A phenylalanine is the only aromatic residue in the binding site of this target, a bacterial four helix bundle protein. Around it lie aliphatic side chains, threonines and a scattering of charges.

The target sequence is: MKDNIVKDKSKIFAIEVINLYKYLYDVKKEFVMSKQLLRSGTSIGANIAESECAISRKDFLLKIYISLKECAETKYWLELLYATKFINEKEFANTIKNCEELRRILSATTKTVRTNLNKKI

The starting design, an 89-residue minibinder, is: SQRENWSKYWSAYLRLIYTLELSKSKAVKKKAADDFVEEFDEIFQKADEETAKELKEAAEDLIEGYKEEFGPSEDLEDMLRRIKRVRKR

Computed backbone of the complex, before any changes:
């Protein structure tokens, strides 16, 4: 059953990151930043998948917040790879767009869950 | 299991947020709001009394939090009214 569109979208993004990693590693011979990109970019979806197992709002928030932080780190590595010309503008623009979509959803999620945790008595 | 009920709730919650944040279509957003209420009711009915109370509080808090962060709308107010009225059948 494919009820979690955010998990599905994050998995598609993780696959894009894996393919970009393979290109960086095998073709561009970039072995350091590419591994960091791989870890952070695939962790976004891993933590979203873990959030499905949350049995409290606090536990859910923790996993979503971790995913949000991984989006920020992924953006940082993409920016560095672009700035150092390991990826071109087209490769950068496509990947960053997909990362930003996930970030927006995760950011909205953390804000609405945080409001619950800060609820007035 | 109650874990499965929570898992279905988190999935429905993320689907709602996805649509509200990324869609520009009023009709698509309205359908997503209606779908969330329907999915919530289904989950609520299957949950035990304690979990159902917790899920209802979570859903109400989600909608209130979204209104506070991003502003009210007819869809949000309608969802909130419908969630508040859900009862065990």
């Amino acid at each position: 059953m494919k009820d979690n569109i955010v998990k599905d979208k994050s998995k598609i993004f993780a696959i894009e990151v894996i393919n970009l990693y393979k290109y960086l590693y095998d073709v561009k011979k970039e072995f350091v930043m590419s591994k960091q990109l791989l870890r952070s970019g695939t962790s976004i979806g891993a933590n979203i998948a873990e959030s499905e197992c949350a049995i409290s709002r606090k536990d859910f928030l923790l996993k979503i917040y971790i995913s949000l932080k991984e989006c920020a780190e992924t953006k940082y590595w993409l920016e560095l790879l672009y700035a150092t010309k390991f990826i071109n503008e087209k490769e950068f623009a496509n990947t960053i767009k997909n990362c930003e979509e996930l970030r927006r959803i995760l950011s909205a999620t953390t804000k609405t869950v945080r409001t619950n945790l800060n609820k007035k008595i | 299991s109650q874990r499965e009920n929570w898992s279905k709730y988190w999935s429905a919650y993320l689907r709602l947020i996805y649509t509200l944040e990324l869609s520009k279509s009023k009709a698509v957003k309205k359908k997503a709001a209606d779908d969330f209420v329907e999915e919530f009711d289904e989950i609520f009915q299957k949950a035990d009394e304690e979990t159902a109370k917790e899920l209802k509080e979570a859903a109400e808090d989600l909608i209130e939090g979204y209104k506070e962060e991003f502003g009210p709308s007819e869809d949000l107010e309608d969802m909130l009214r419908r969630i508040k009225r859900v009862r065990k059948r």

The binder meets the target mainly through its first helix, supported by its third. All structures and outcomes here are computed, and none is a laboratory measurement. Each mutant is made from and compared with the current lead, initially the starting design.

What effect does R3A have on the binder's affinity for the target?

Prediction: No discernible effect is expected, and the current lead stays. Arg3, near the start of the binder's first helix, only grazes target Cys53 and Ile55, and alanine still brushes Ile55. So marginal a contact probably leaves little to lose.

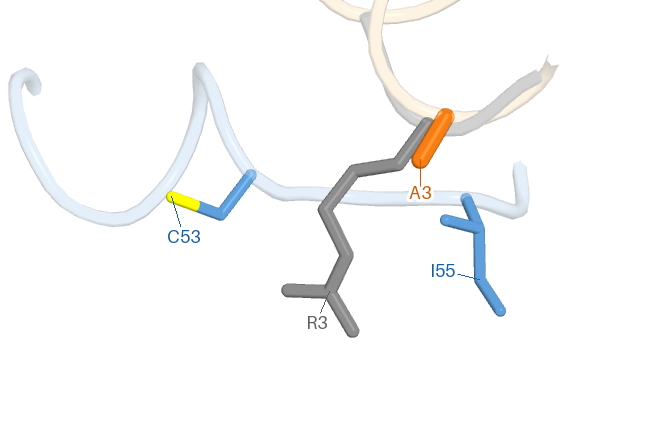
R3A beside target Cys53 and Ile55, with the old side chain gray, the new one orange and target residues blue. Here and below, any dashes link polar atoms that lie close in one sampled model; a bond that most other predictions lack is treated as absent in the text.

Is the E21Y mutant predicted to be the better binder?

Prediction: No, it is predicted to be worse, and is set aside. Glu21, in the binder's first helix, rests against target Ala108 and hydrogen-bonds through its backbone to target Arg104. The tyrosine mutant cannot be placed reliably, so crowding by the ring is only a possible explanation.

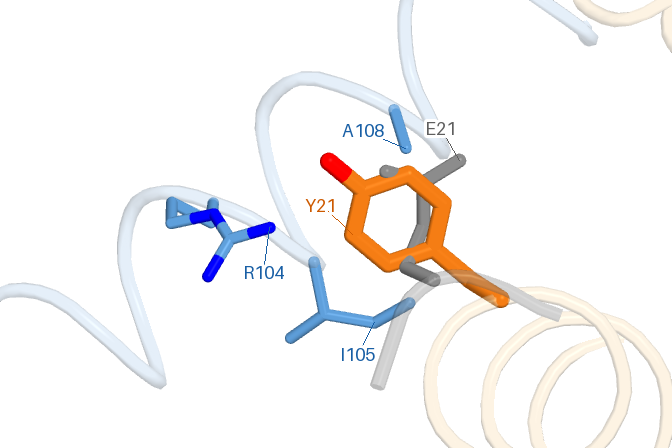
E21Y with target Arg104, Ile105 and Ala108.

Does E21V reduce the binder's affinity?

Prediction: No, modelled affinity rises greatly, and this mutant becomes the current lead. Valine keeps the backbone hydrogen bond to target Arg104 and packs against that residue instead of Ala108. Binder Tyr13 also gains a hydrogen bond to the backbone of target Thr112. A compact, nonpolar side chain plausibly suits the hydrocarbon stem of Arg104 and avoids partly burying a charge.

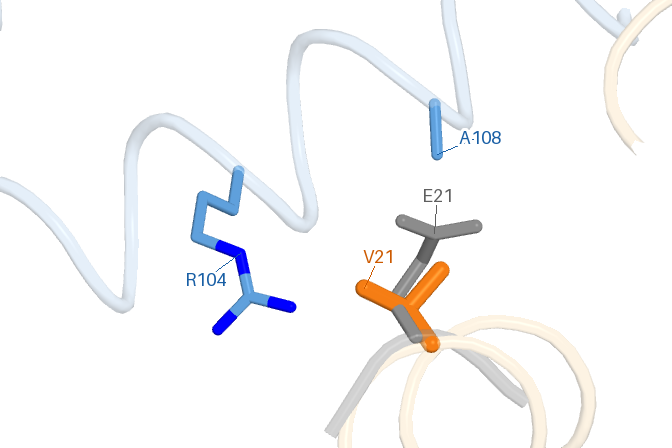
E21V with target Arg104 and Ala108.

Is W10K bad news for binding?

Prediction: Yes, predicted binding suffers badly, so tryptophan stays. In the binder's first helix, Trp10 spreads across target Ala54, Ser56, Arg57 and Phe60, and hydrogen-bonds to the backbone of Ala54. No dependable arrangement emerges with lysine. A thin, charged chain presumably cannot replace the broad ring, especially beside the positive Arg57.

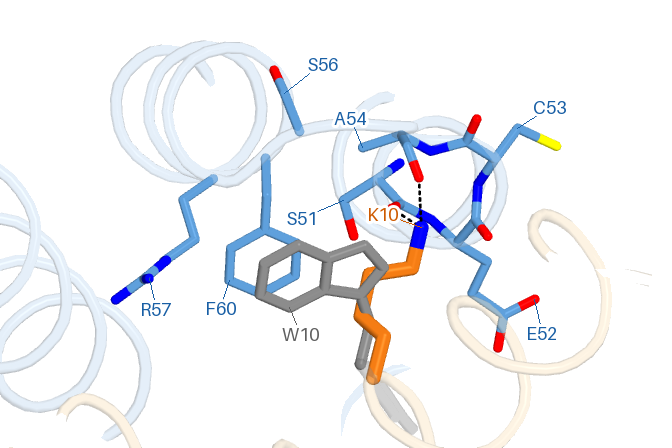
W10K with target residues including Ala54, Ser56, Arg57 and Phe60.

How does Y13V affect affinity for the target?

Prediction: Computed affinity increases greatly, making this the current lead. Tyr13, in the binder's first helix, lies against target Thr109 and Val113 and hydrogen-bonds to both and to Thr112. Valine merely skims Val113, but binder Ile17 now settles onto target Ala108, Thr109 and Thr112. Meanwhile, binder Trp10 and Val21 lose their packing against target Ser56 and Arg104, respectively. Removing the ring may let the helix seat better, outweighing the lost hydrogen bonds.

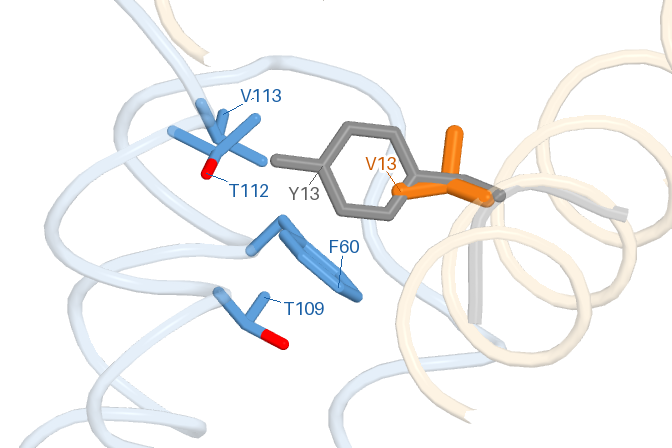
Y13V with target Phe60, Thr109, Thr112 and Val113.

Is the Y66L mutant predicted to bind better than the current lead?

Prediction: Yes, it is predicted to be better, and the swap is carried forward. Both side chains reach from the binder's third helix to target Thr112. Binder Ser11 gains a hydrogen bond to the backbone of target Asp3, Val21 packs against target Arg104 again, and Glu69 trades its salt bridge with target Lys111 for contact with Thr112. Binder Ile17 and Phe70 leave target Thr112 and Ala108, respectively. The smaller leucine may fit more easily, though these mixed changes offer no single cause.

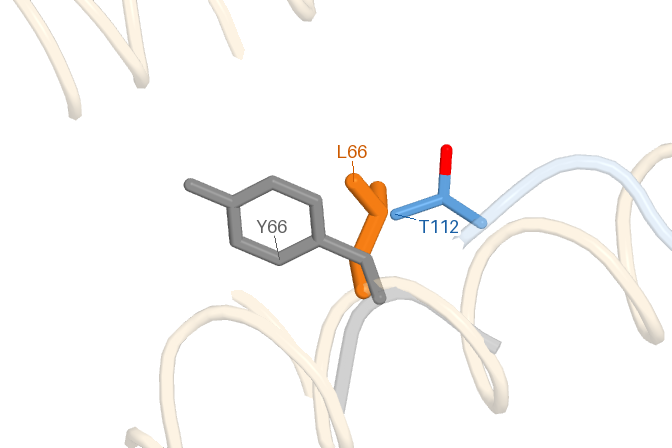
Y66L with target Thr112.

Does V21W lower affinity for the target?

Prediction: Yes, affinity is expected to fall, so valine stays. Tryptophan still touches target Arg104 and Ile105 but lacks the backbone hydrogen bond. Binder Leu22 loses target Glu101 and Ile105, and binder Tyr18 loses target Val6. Together with the tyrosine result, this suggests that aromatic rings are too bulky at position 21.

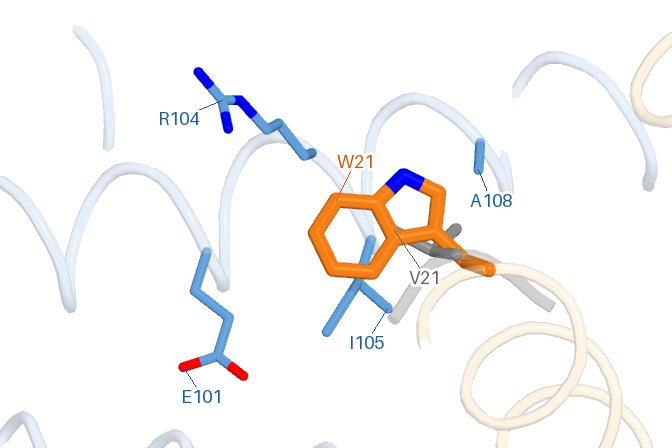
V21W with target Glu101, Arg104, Ile105 and Ala108.

Does L14F spell trouble for binding?

Prediction: No, the computed effect is neutral, and leucine is retained. Leu14, midway along the binder's first helix, contacts target Val6 and Phe60, and phenylalanine extends this to Ile64 and Thr109. Other contacts come and go, with binder Trp10 losing target Ala54 and binder Tyr18 losing target Val6. The gains and losses may cancel.

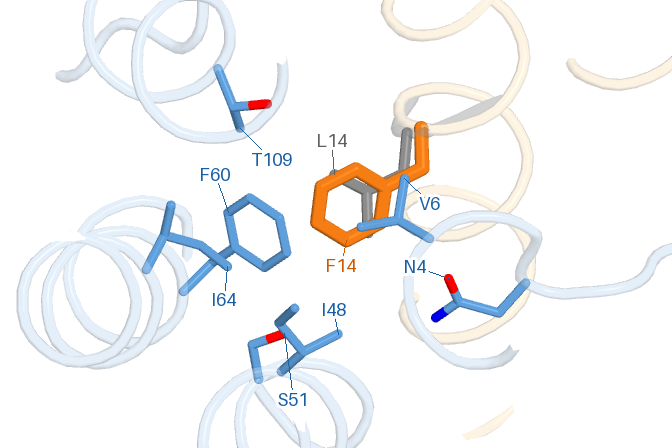
L14F with target residues including Val6, Phe60, Ile64 and Thr109.

What does S7R do to affinity?

Prediction: Modelled affinity shows no clear change, and the current lead stands. Ser7, early in the binder's first helix, hydrogen-bonds to the backbone of target Glu52. Arginine leans against that residue instead, forming no salt bridge despite the opposite charges. One modest contact seems to substitute for another.

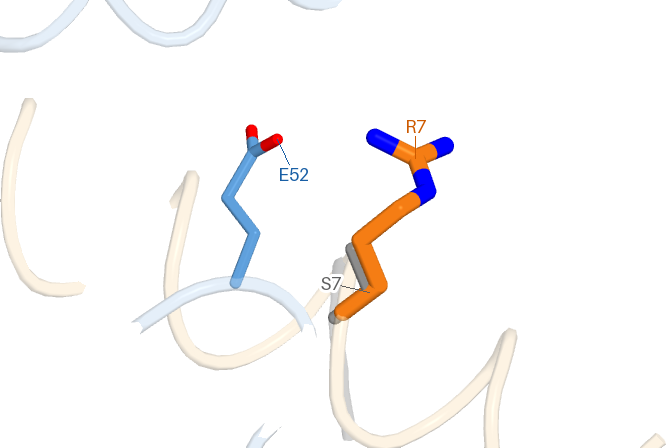
S7R with target Glu52.

Is the V21L mutant expected to be the stronger binder?

Prediction: No, it is predicted to be comparable, so valine remains. Leucine covers the same target residues, Arg104 and Ile105, although the backbone hydrogen bond disappears and binder Tyr18 slips off target Val6. Aliphatic character and moderate size appear to matter more here than that bond.

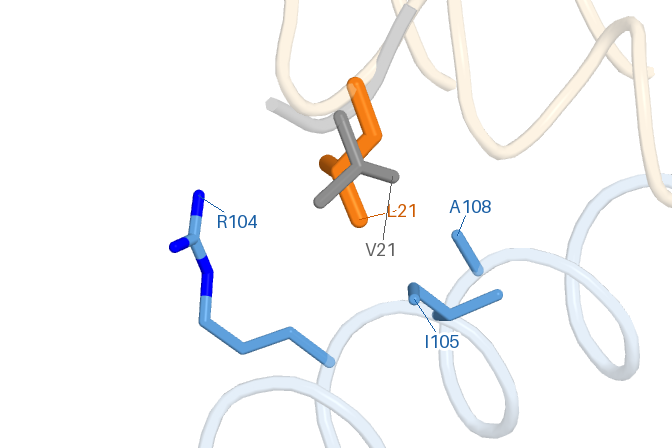
V21L with target Arg104, Ile105 and Ala108.

Does Y18I weaken the binder's affinity?

Prediction: Yes, computed affinity decreases, and the swap is dropped. Tyr18, in the binder's first helix, spans target Ile5, Val6, Lys9 and Ile105. Isoleucine misses Ile5, and binder Ile17 loses target Ala108. Binder Ser11 moves its hydrogen bond from target Asp3 to Glu52, while binder Leu14 and Leu22 pick up contacts. The ring's reach probably helps bridge the two target helices here.

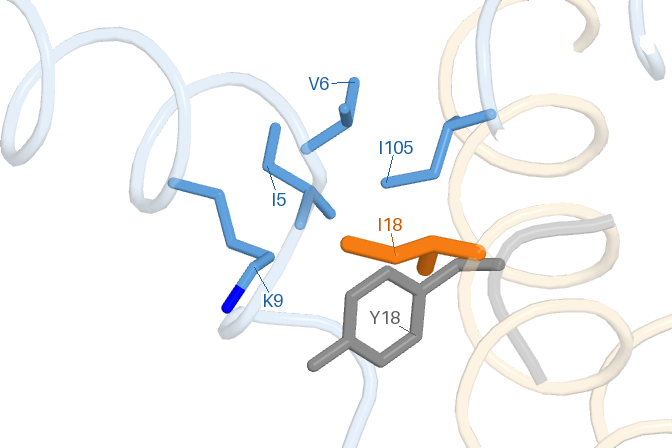
Y18I with target Ile5, Val6, Lys9 and Ile105.

Plainly put, is L22I bad for binding?

Prediction: No, it is predicted to be neutral, leaving the current lead in place. Either isomer, late in the binder's first helix, sits against target Glu101 and Ile105, so the branching seems unimportant. A new hydrogen bond from binder Arg3 to the backbone of target Cys53 brings no evident benefit.

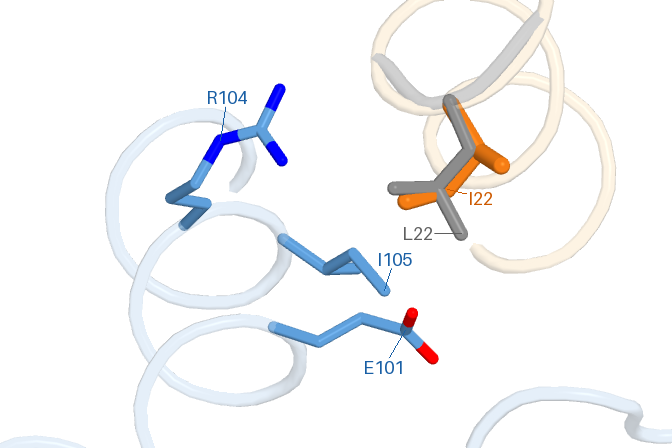
L22I with target Glu101, Arg104 and Ile105.

What is the effect of R15I on affinity?

Prediction: No appreciable change is expected, and arginine stays. Arg15, in the binder's first helix, lies along target Lys2 and Ile5 and hydrogen-bonds to the backbone of Asp3. Isoleucine touches target Asn4 instead, and binder Ser11 shifts its hydrogen bond from Asp3 to Asn4. This end of the target appears to accept alternative contacts.

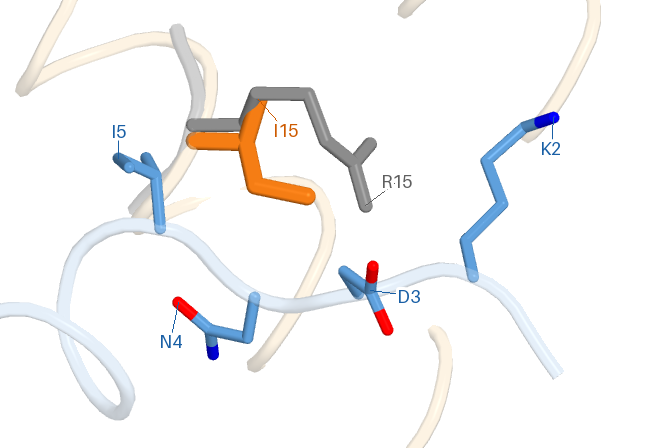
R15I with target Lys2, Asp3, Asn4 and Ile5.

Is the I17G mutant predicted to bind more tightly?

Prediction: No, it is predicted to be far worse, and is discarded. Ile17, in the binder's first helix, covers target Ala108 and Thr109, whereas the glycine mutant yields no trustworthy placement. Glycine removes the side chain and tends to destabilize helices, and either effect could contribute.

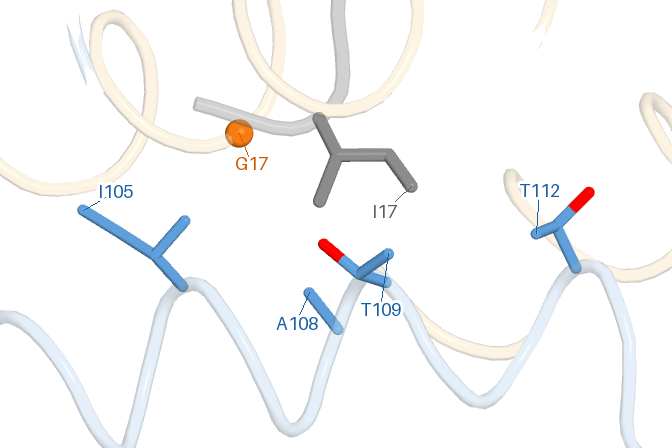
I17G with target Ile105, Ala108, Thr109 and Thr112.

Does R3M reduce affinity for the target?

Prediction: No, modelled affinity holds steady, and the swap is not kept. Arginine and methionine both rest on target Ile55. Binder Ser11 gains contact with target Asn4, and binder Asp61 forms a salt bridge with target Lys119, without apparent advantage. As with alanine, the charge at position 3 looks dispensable.

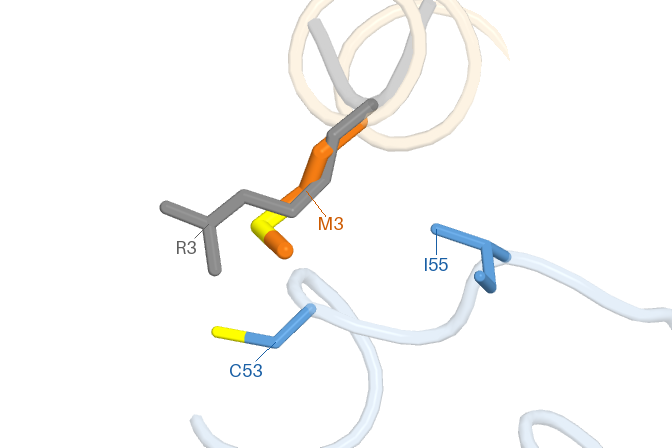
R3M with target Cys53 and Ile55.

Is L22F bad news for binding?

Prediction: No, predicted binding is about the same, and leucine stays. Phenylalanine keeps target Glu101 and Ile105 and adds Arg104. However, binder Val21 loses its hydrogen bond to Arg104 and its contact with Ile105, and binder Tyr18 loses target Val6. The ring may gain its contact at its neighbors' expense.

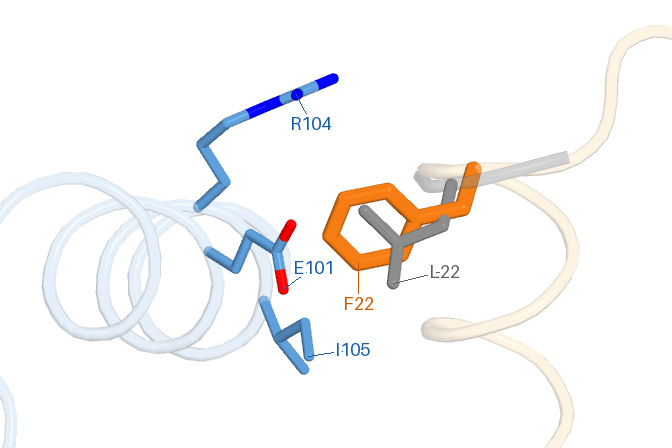
L22F with target Glu101, Arg104 and Ile105.

The best design overall carries E21V, Y13V and Y66L. Its interface is modelled with confidence, and it is predicted to bind far better than the start.

Its sequence is: SQRENWSKYWSAVLRLIYTLVLSKSKAVKKKAADDFVEEFDEIFQKADEETAKELKEAAEDLIEGLKEEFGPSEDLEDMLRRIKRVRKR

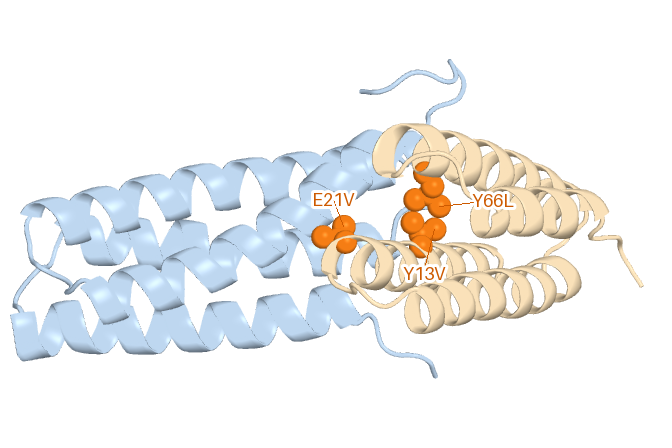
The final complex, with the target pale blue, the binder pale orange and side chains that differ from the start as orange spheres.

For this target, the predictions favor a largely nonpolar face on the binder's first helix, with size matched to each position. Trp10 supplies a broad ring over target Ala54, Arg57 and Phe60, Ile17 covers target Ala108 and Thr109, and Tyr18 reaches from target Ile5 to Ile105. Binder position 21 does best with valine or leucine against target Arg104 and Ile105. Near target Thr112 and Val113, valine at binder position 13 and leucine at 66 are each preferred to tyrosine.

Binder positions 3, 7, 14, 15 and 22 tolerate the swaps tried, and added contacts alone do not ensure better predicted binding. The predictions argue against lysine at 10, glycine at 17, isoleucine at 18, and glutamate or a bulky aromatic ring at 21.